User: The target is a cyclophilin-like domain-containing protein from Erysipelotrichales, possibly just one domain of it, and the binder is an 84-residue minibinder.

Target sequence: MIIQIGNVDLKVSLVDNEATRSLIERLKNGPITIAMNDYAKMEKVGDLGFSLPTDDKHTTTKSGDLILYLGHMFVIYYRPNTWNFTRLGTIENISDNQLQDLLGKGDVVVTLLLEK

Starting binder sequence: MTPEEALKEVKKLKEEFEKKGGEEEANKVYFILHLIVLALKDEEVAEALAEAKEEFKEAAEEGEPDEVIIALLDDFIEILEEFQ

Predicted complex (target, then binder):
Amino acid sequence: MIIQIGNVDLKVSLVDNEATRSLIERLKNGPITIAMNDYAKMEKVGDLGFSLPTDDKHTTTKSGDLILYLGHMFVIYYRPNTWNFTRLGTIENISDNQLQDLLGKGDVVVTLLLEK
Amino acid sequence: MTPEEALKEVKKLKEEFEKKGGEEEANKVYFILHLIVLALKDEEVAEALAEAKEEFKEAAEEGEPDEVIIALLDDFIEILEEFQ
């Protein structure tokens, strides 16, 4: 999967679960655009606009992790957090500093799409 | 998310915070409460919770003592219980 942030395309390594399988099926119908809001600790949070099946587990996040919370909240993490989350995947080949710079301060729009 | 589902989530969060406490756990609490407010479908409940969270925002960001975070969690529980 690809995540587009601004003019930059990044690869995402998806985990295999019910959420990601459903997300892939939706992406076959076209890209998904998510309006992400900034949170004080540089996490970006957006509503998918739909619900995915969850596979919640006690999960410790790290920088670059993509998380589904409550079936429809899409989160890009930059720090460790441990809670009952559904893991979607991780952004590849980006440092913590590069990711923070790319996401920037304030709100950002991201697009999810399949590789072709 | 319904106010009933939110209440259950906040109670779990309080229980876990009481076991560990500390600045790292306080930052988790504040962030999860933020997500819960965003996920609520009931606008009146979400607004009441957002106001309570804003009053405690600086305390959580500055790593305030555990009692401030417990007070925030209790305020969320009380508000959510009123909308049951």

What is the site like?

Expert: Its strands carry aromatic residues such as Tyr69, Tyr77, Trp83 and Phe85, along with Glu43, Val45, His72, Met73 and Val75. Loops add Tyr39, Ala40, Lys41, Met42, Leu70 and Asn81. All structures and binding outcomes here are computed, not measured. Each trial is compared with the reference, the best design so far. That is initially the starting binder, which the prediction cannot place reliably on the target.

User: Should changing Ala39 to Ser, in the binder's second helix, make it bind worse than the reference?

Expert: No, it is predicted to bind about the same. Serine adds a small hydroxyl group, but neither version has a dependable position on the target, so no partner can be assigned to it. The reference stays.

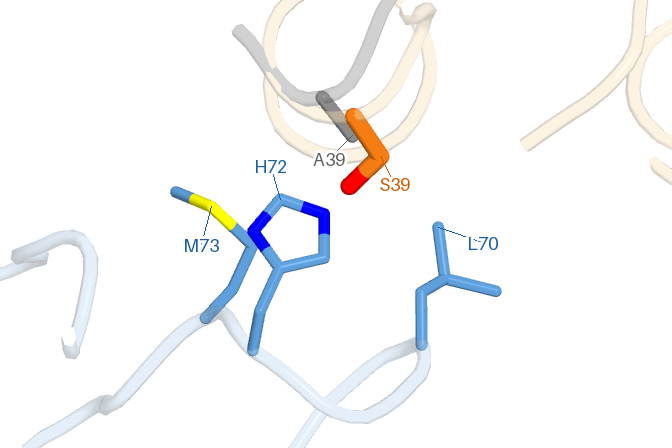
Ala39 to Ser beside target Leu70, His72 and Met73, with the old side chain gray, the new one orange and target residues blue. The close-ups each come from a single predicted structure, whose polar contacts are dashed; some don't hold up in repeat predictions, and the text doesn't count them.

User: Gain, loss or no change from Glu9 to Met, in the first helix?

Expert: A predicted loss. A charged side chain that accepts hydrogen bonds becomes a hydrophobic one. With the binding arrangement uncertain in both designs, contacts cannot explain the drop, and Glu9 stays.

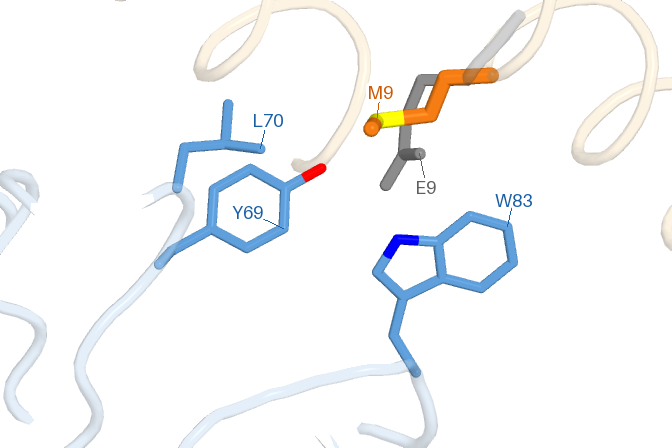
Glu9 to Met, with target Tyr69, Leu70 and Trp83.

User: Can Val37 to Tyr, in the second helix, be regarded as beneficial for engaging the target?

Expert: No, it is predicted to be inconsequential. The binder still has no well-defined placement despite the added aromatic ring, and the substitution is not kept.

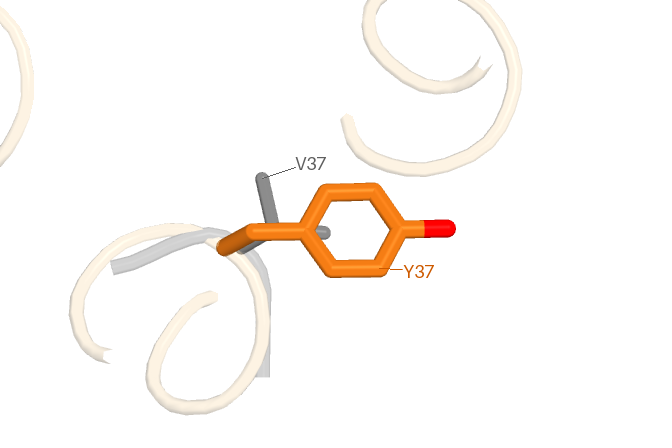
Val37 to Tyr, with no target residue close enough to be drawn.

User: Does a variant with Phe31 to Gln and Leu35 to Tyr lose or gain affinity?

Expert: It loses predicted affinity. These positions lie a turn apart on the second helix, where one ring gives way to an amide and the leucine to a bulkier ring. Neither design docks convincingly and the two effects cannot be separated, so the reference is unchanged.

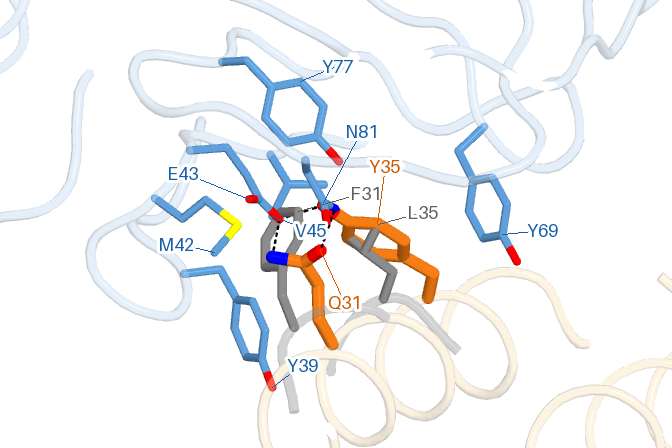
Phe31 to Gln and Leu35 to Tyr, with target residues including Glu43, Val45, Tyr69 and Tyr77.

User: Assess whether Leu13 to Gln, in the first helix, damages binding.

Expert: It does; predicted binding suffers. Glutamine puts a polar amide where there was a hydrophobic branch, but there are no trustworthy contacts before or after to show why that hurts. Leu13 stays.

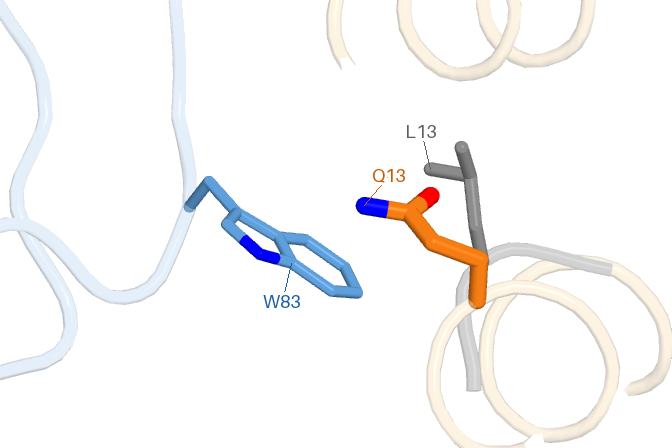
Leu13 to Gln, with target Trp83.

User: Should Glu16 to Ala together with Leu35 to Met bind worse than the reference?

Expert: No, it should bind better, and the model now places the binder with confidence. Ala16, in the first helix, rests against target Trp83, while Met35 lies against target Val45 and Tyr69. A small, uncharged side chain may let the helix approach the tryptophan, and flexible methionine may fit its hydrophobic surroundings better than branched leucine. Neither can be credited alone, and the pair becomes the new reference.

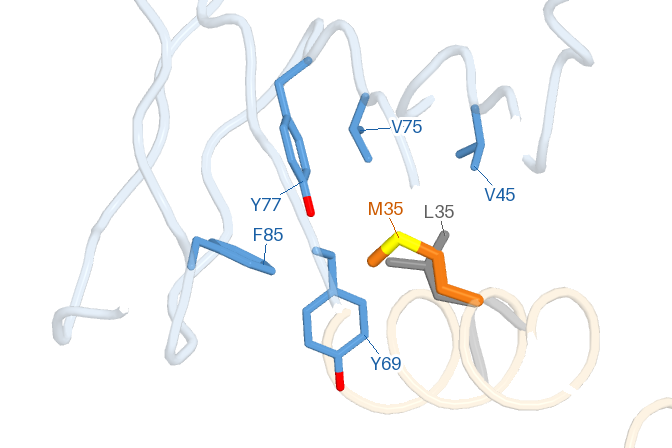
Leu35 to Met, with target Val45, Tyr69, Val75, Tyr77 and Phe85.

User: Gain, loss or no change from Leu13 to Phe?

Expert: A large predicted loss. In the reference, Leu13 sits against target Trp83; with phenylalanine, the binder's placement becomes uncertain. Since glutamine also fared worse, this position probably needs both a hydrophobic character and a size near that of leucine, which is retained.

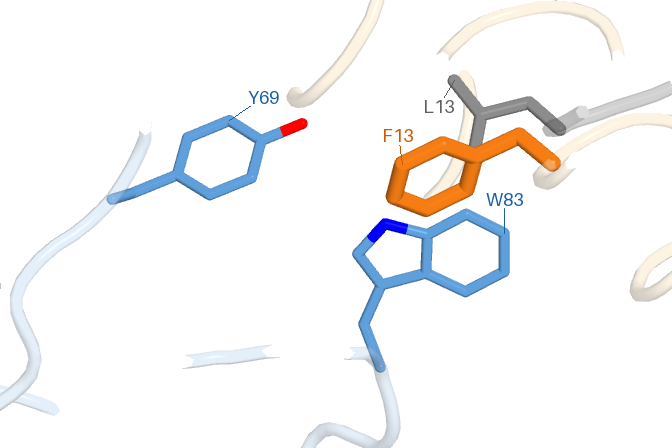
Leu13 to Phe, with target Tyr69 and Trp83.

User: Can Glu9 to Asp be regarded as beneficial?

Expert: No, it is predicted to be strongly detrimental. Glu9 hydrogen-bonds to target Tyr69 and Trp83, whereas the variant has no reliable docking arrangement. Aspartate keeps the charge but is one carbon shorter, which suggests that the carboxylate needs glutamate's reach. The reference stays.

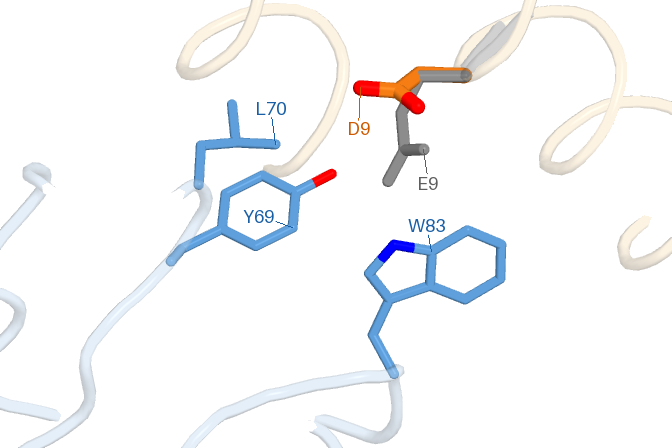
Glu9 to Asp, with the variant laid onto the earlier design's pose beside target Tyr69, Leu70 and Trp83.

User: Does combining Met1 to Ala with Glu9 to Met lose or gain affinity?

Expert: It loses a great deal of predicted affinity. Met1, at the binder's N-terminus, had touched target Leu70, and Glu9 had made its hydrogen bonds; now the binder cannot be placed with confidence. Methionine cannot replace those bonds and was already unfavorable at position 9, but the shorter side chain at position 1 may also contribute. Neither is kept.

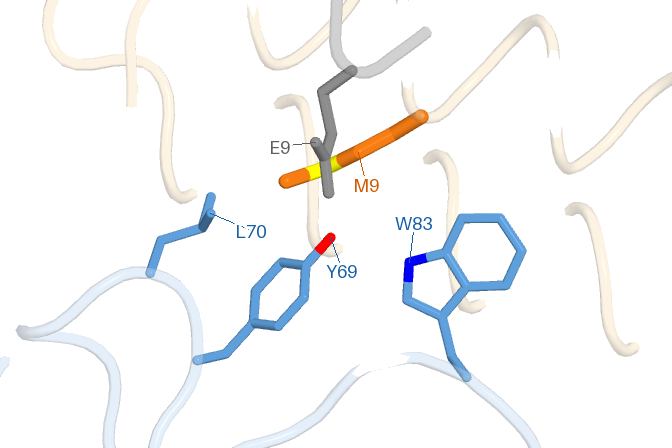
Glu9 to Met, with target Tyr69, Leu70 and Trp83.

User: Assess whether Ala39 to Asn damages binding.

Expert: It does; predicted binding suffers badly. The binder's Ala39 only grazes target Leu70 and His72, yet asparagine leaves the whole arrangement in doubt. There may be room here for only a small side chain, which would fit the earlier tolerance of serine. The reference is unchanged.

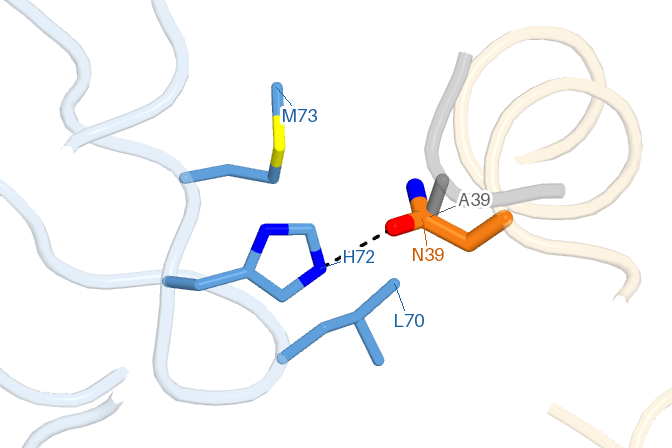
Ala39 to Asn, with target Leu70, His72 and Met73.

User: Should Phe31 to Asn bind worse than the reference?

Expert: No, it should bind better. Phe31 lay against target Ala40 and Glu43, while Asn31 contacts target Met42 and Tyr77 and hydrogen-bonds to target Glu43, Tyr77 and Asn81. An amide can both donate and accept hydrogen bonds, so it likely satisfies polar groups that the ring could not. The earlier glutamine may have been too long, though it came with Tyr35 in a different background.

Along the same helix, His34 gains a hydrogen bond to target Glu43, Met35 reaches target Val75, and Leu38 meets target Tyr39. This design becomes the reference.

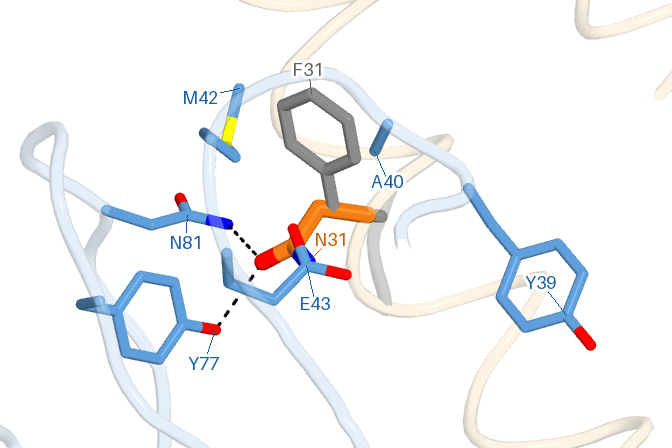
Phe31 to Asn, with target Tyr39, Ala40, Met42, Glu43, Tyr77 and Asn81.

User: Gain, loss or no change from Glu9 to Val with Lys41 to Arg?

Expert: A large predicted loss. Glu9 had lain against target Trp83 and hydrogen-bonded to it and to target Tyr69, while the binder's Lys41, in a loop, formed a salt bridge with target Asp47. The variant has no dependable placement. Arginine keeps the positive charge, whereas valine cannot make the hydrogen bonds, so valine is the likelier cause, though this trial does not separate them. Both are dropped.

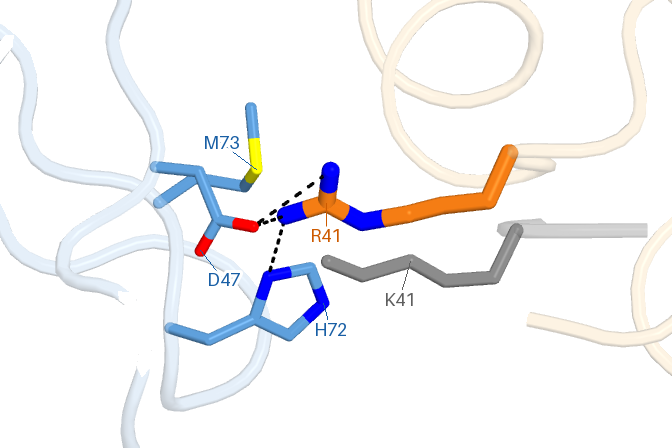
Lys41 to Arg, with target Asp47, His72 and Met73.

User: Can Lys12 to Arg with Ala39 to Ser be regarded as beneficial?

Expert: Yes, the pair is predicted to be beneficial. In the first helix, Arg12 leans on target Trp83 as lysine did, and its flat guanidinium group may suit the ring. Ala39 only brushed target Leu70, His72 and Met73, but Ser39 hydrogen-bonds to that histidine. Met35 loses its contact with target Val75.

Serine alone made no difference in the starting design, perhaps because that binder was not settled on the site. The credit cannot be divided here, and both substitutions enter the reference.

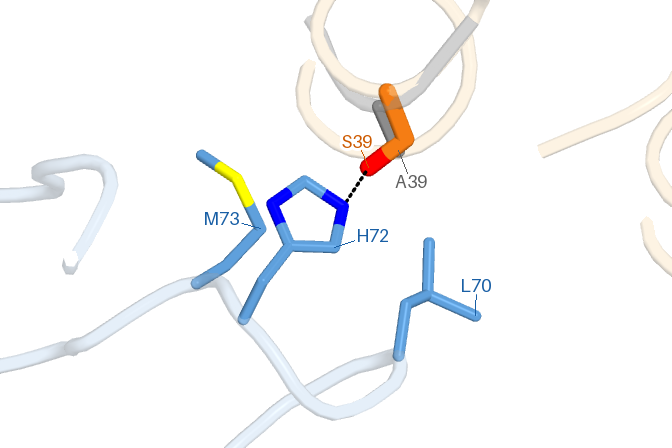
Ala39 to Ser, with target Leu70, His72 and Met73.

User: Does Glu9 to Asp combined with Lys28 to Leu lose or gain affinity?

Expert: Its predicted affinity falls sharply. Asp9 loses the hydrogen bonds to target Tyr69 and Trp83 and only skims those residues and Leu70. The binder's Ala16 also loses contact with that tryptophan. In the second helix, Leu28 still touches target Asn81 and adds target Met42, but the backbone hydrogen bond from Lys28 to target Asn81 is gone. Aspartate alone was very costly before, so it may account for much of this loss. The reference stays.

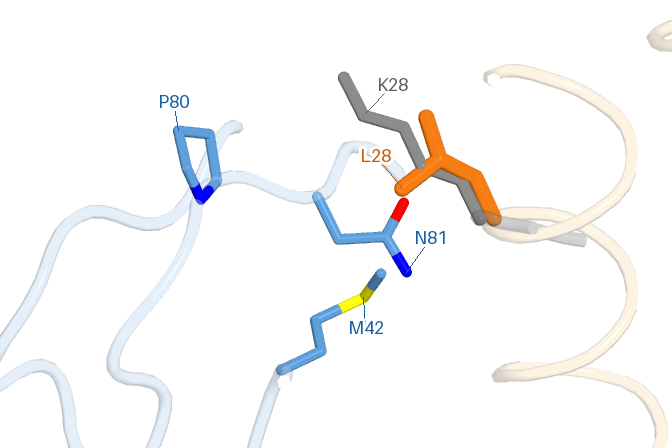
Lys28 to Leu, with target Met42, Pro80 and Asn81.

User: Assess whether Tyr30 to Ile, in the second helix, damages binding.

Expert: It doesn't; predicted binding improves greatly. Both side chains rest against target Tyr39 and Ala40, so the visible differences lie around them. The third helix gains contacts with target Tyr39, through Lys53 and a hydrogen bond from Glu54. Asn31 also trades a contact with target Ala40 for one with target Glu43. The more compact isoleucine may let the target's loop settle closer to the binder's helices. This is the new reference.

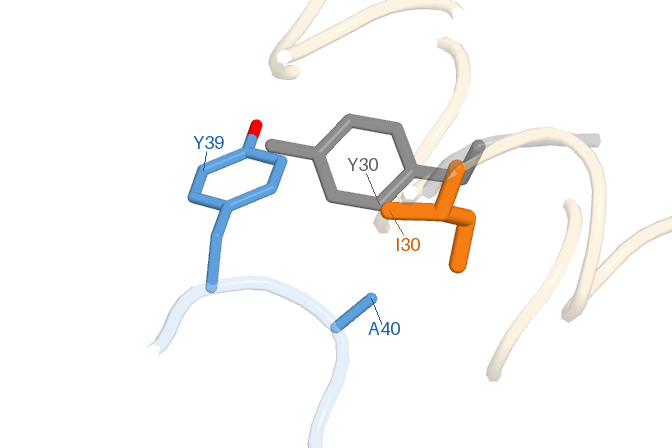
Tyr30 to Ile, with target Tyr39 and Ala40.

User: Should Ile32 to Ala, also in the second helix, bind worse than the reference?

Expert: Yes, it is predicted to be far worse. Ile32 nestles against target Tyr69, Trp83 and Phe85, and with alanine the model no longer finds a reliable arrangement. A methyl group probably leaves too much empty space among those rings. Ile32 stays.

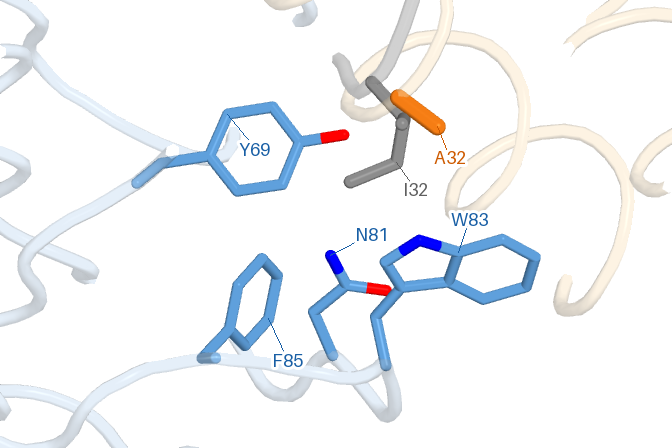
Ile32 to Ala, with target Tyr69, Asn81, Trp83 and Phe85.

User: Gain, loss or no change from Leu13 to Gly with Ile30 to Phe?

Expert: A large predicted loss. Gly13 keeps little of leucine's contact with target Trp83, and Ala16 loses that contact too. Phe30 still meets target Tyr39 and Ala40, but Asn31 shifts from target Glu43 back toward Ala40. A new hydrogen bond from His34 to target Asn37 does not compensate.

Glycine removes hydrophobic surface and tends to destabilize helices, while phenylalanine restores a ring where isoleucine did better than tyrosine. Either or both could be responsible, and neither is kept.

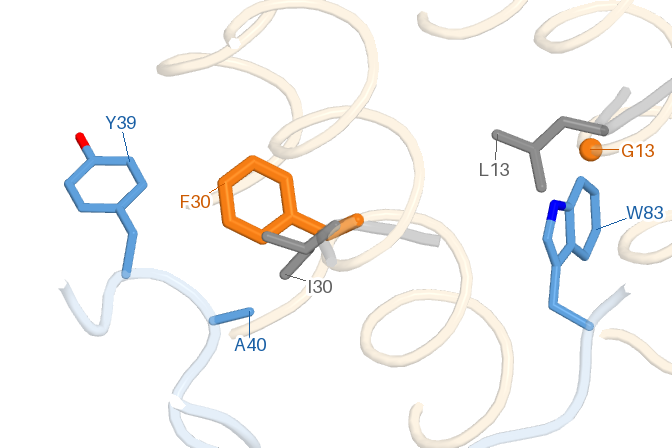
Ile30 to Phe and Leu13 to Gly, with target Tyr39, Ala40 and Trp83.

User: Which design is best overall?

Expert: The one carrying Lys12 to Arg, Glu16 to Ala, Tyr30 to Ile, Phe31 to Asn, Leu35 to Met and Ala39 to Ser. It is predicted to bind far better than the start, with a confidently modelled interface.

Final binder sequence: MTPEEALKEVKRLKEAFEKKGGEEEANKVINILHMIVLSLKDEEVAEALAEAKEEFKEAAEEGEPDEVIIALLDDFIEILEEFQ

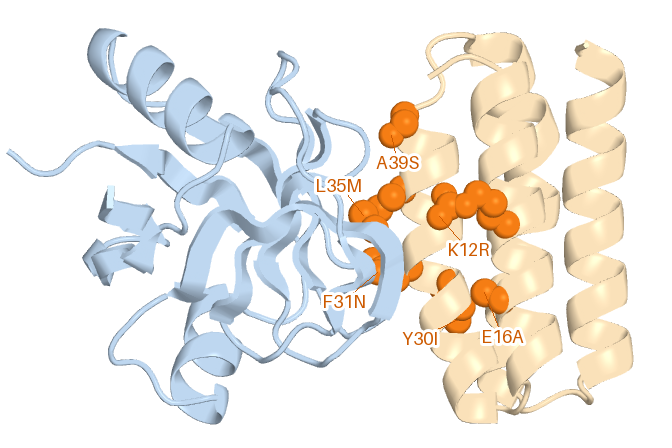
The whole final complex, with the target pale blue, the binder pale orange and side chains that differ from the start as orange spheres.

User: What does this target want from a binder?

Expert: The predictions favor close packing around target Tyr69, Trp83 and Phe85, supported by well-placed hydrogen bonds. On the first helix, that means glutamate at position 9 to reach target Tyr69 and Trp83, and a medium-sized hydrophobic leucine at 13. Arg12 and Ala16 also meet the tryptophan, though each arrived as part of a pair.

On the second helix, they favor isoleucine at 32 among the rings, asparagine at 31 to bond with target Glu43, Tyr77 and Asn81, and compact isoleucine at 30 beside target Tyr39. The best design also has flexible Met35 against target Val45 and Tyr69, and small Ser39 bonded to target His72. Its third helix adds contacts with target Tyr39 and a salt bridge from Glu61 to target Lys41, none of them probed by substitution.

The predictions disfavor shortening Glu9 or removing its carboxylate, making Leu13 polar or bulkier, trimming Ile32, placing aromatic rings at binder positions 30 or 31, and enlarging binder position 39 to asparagine.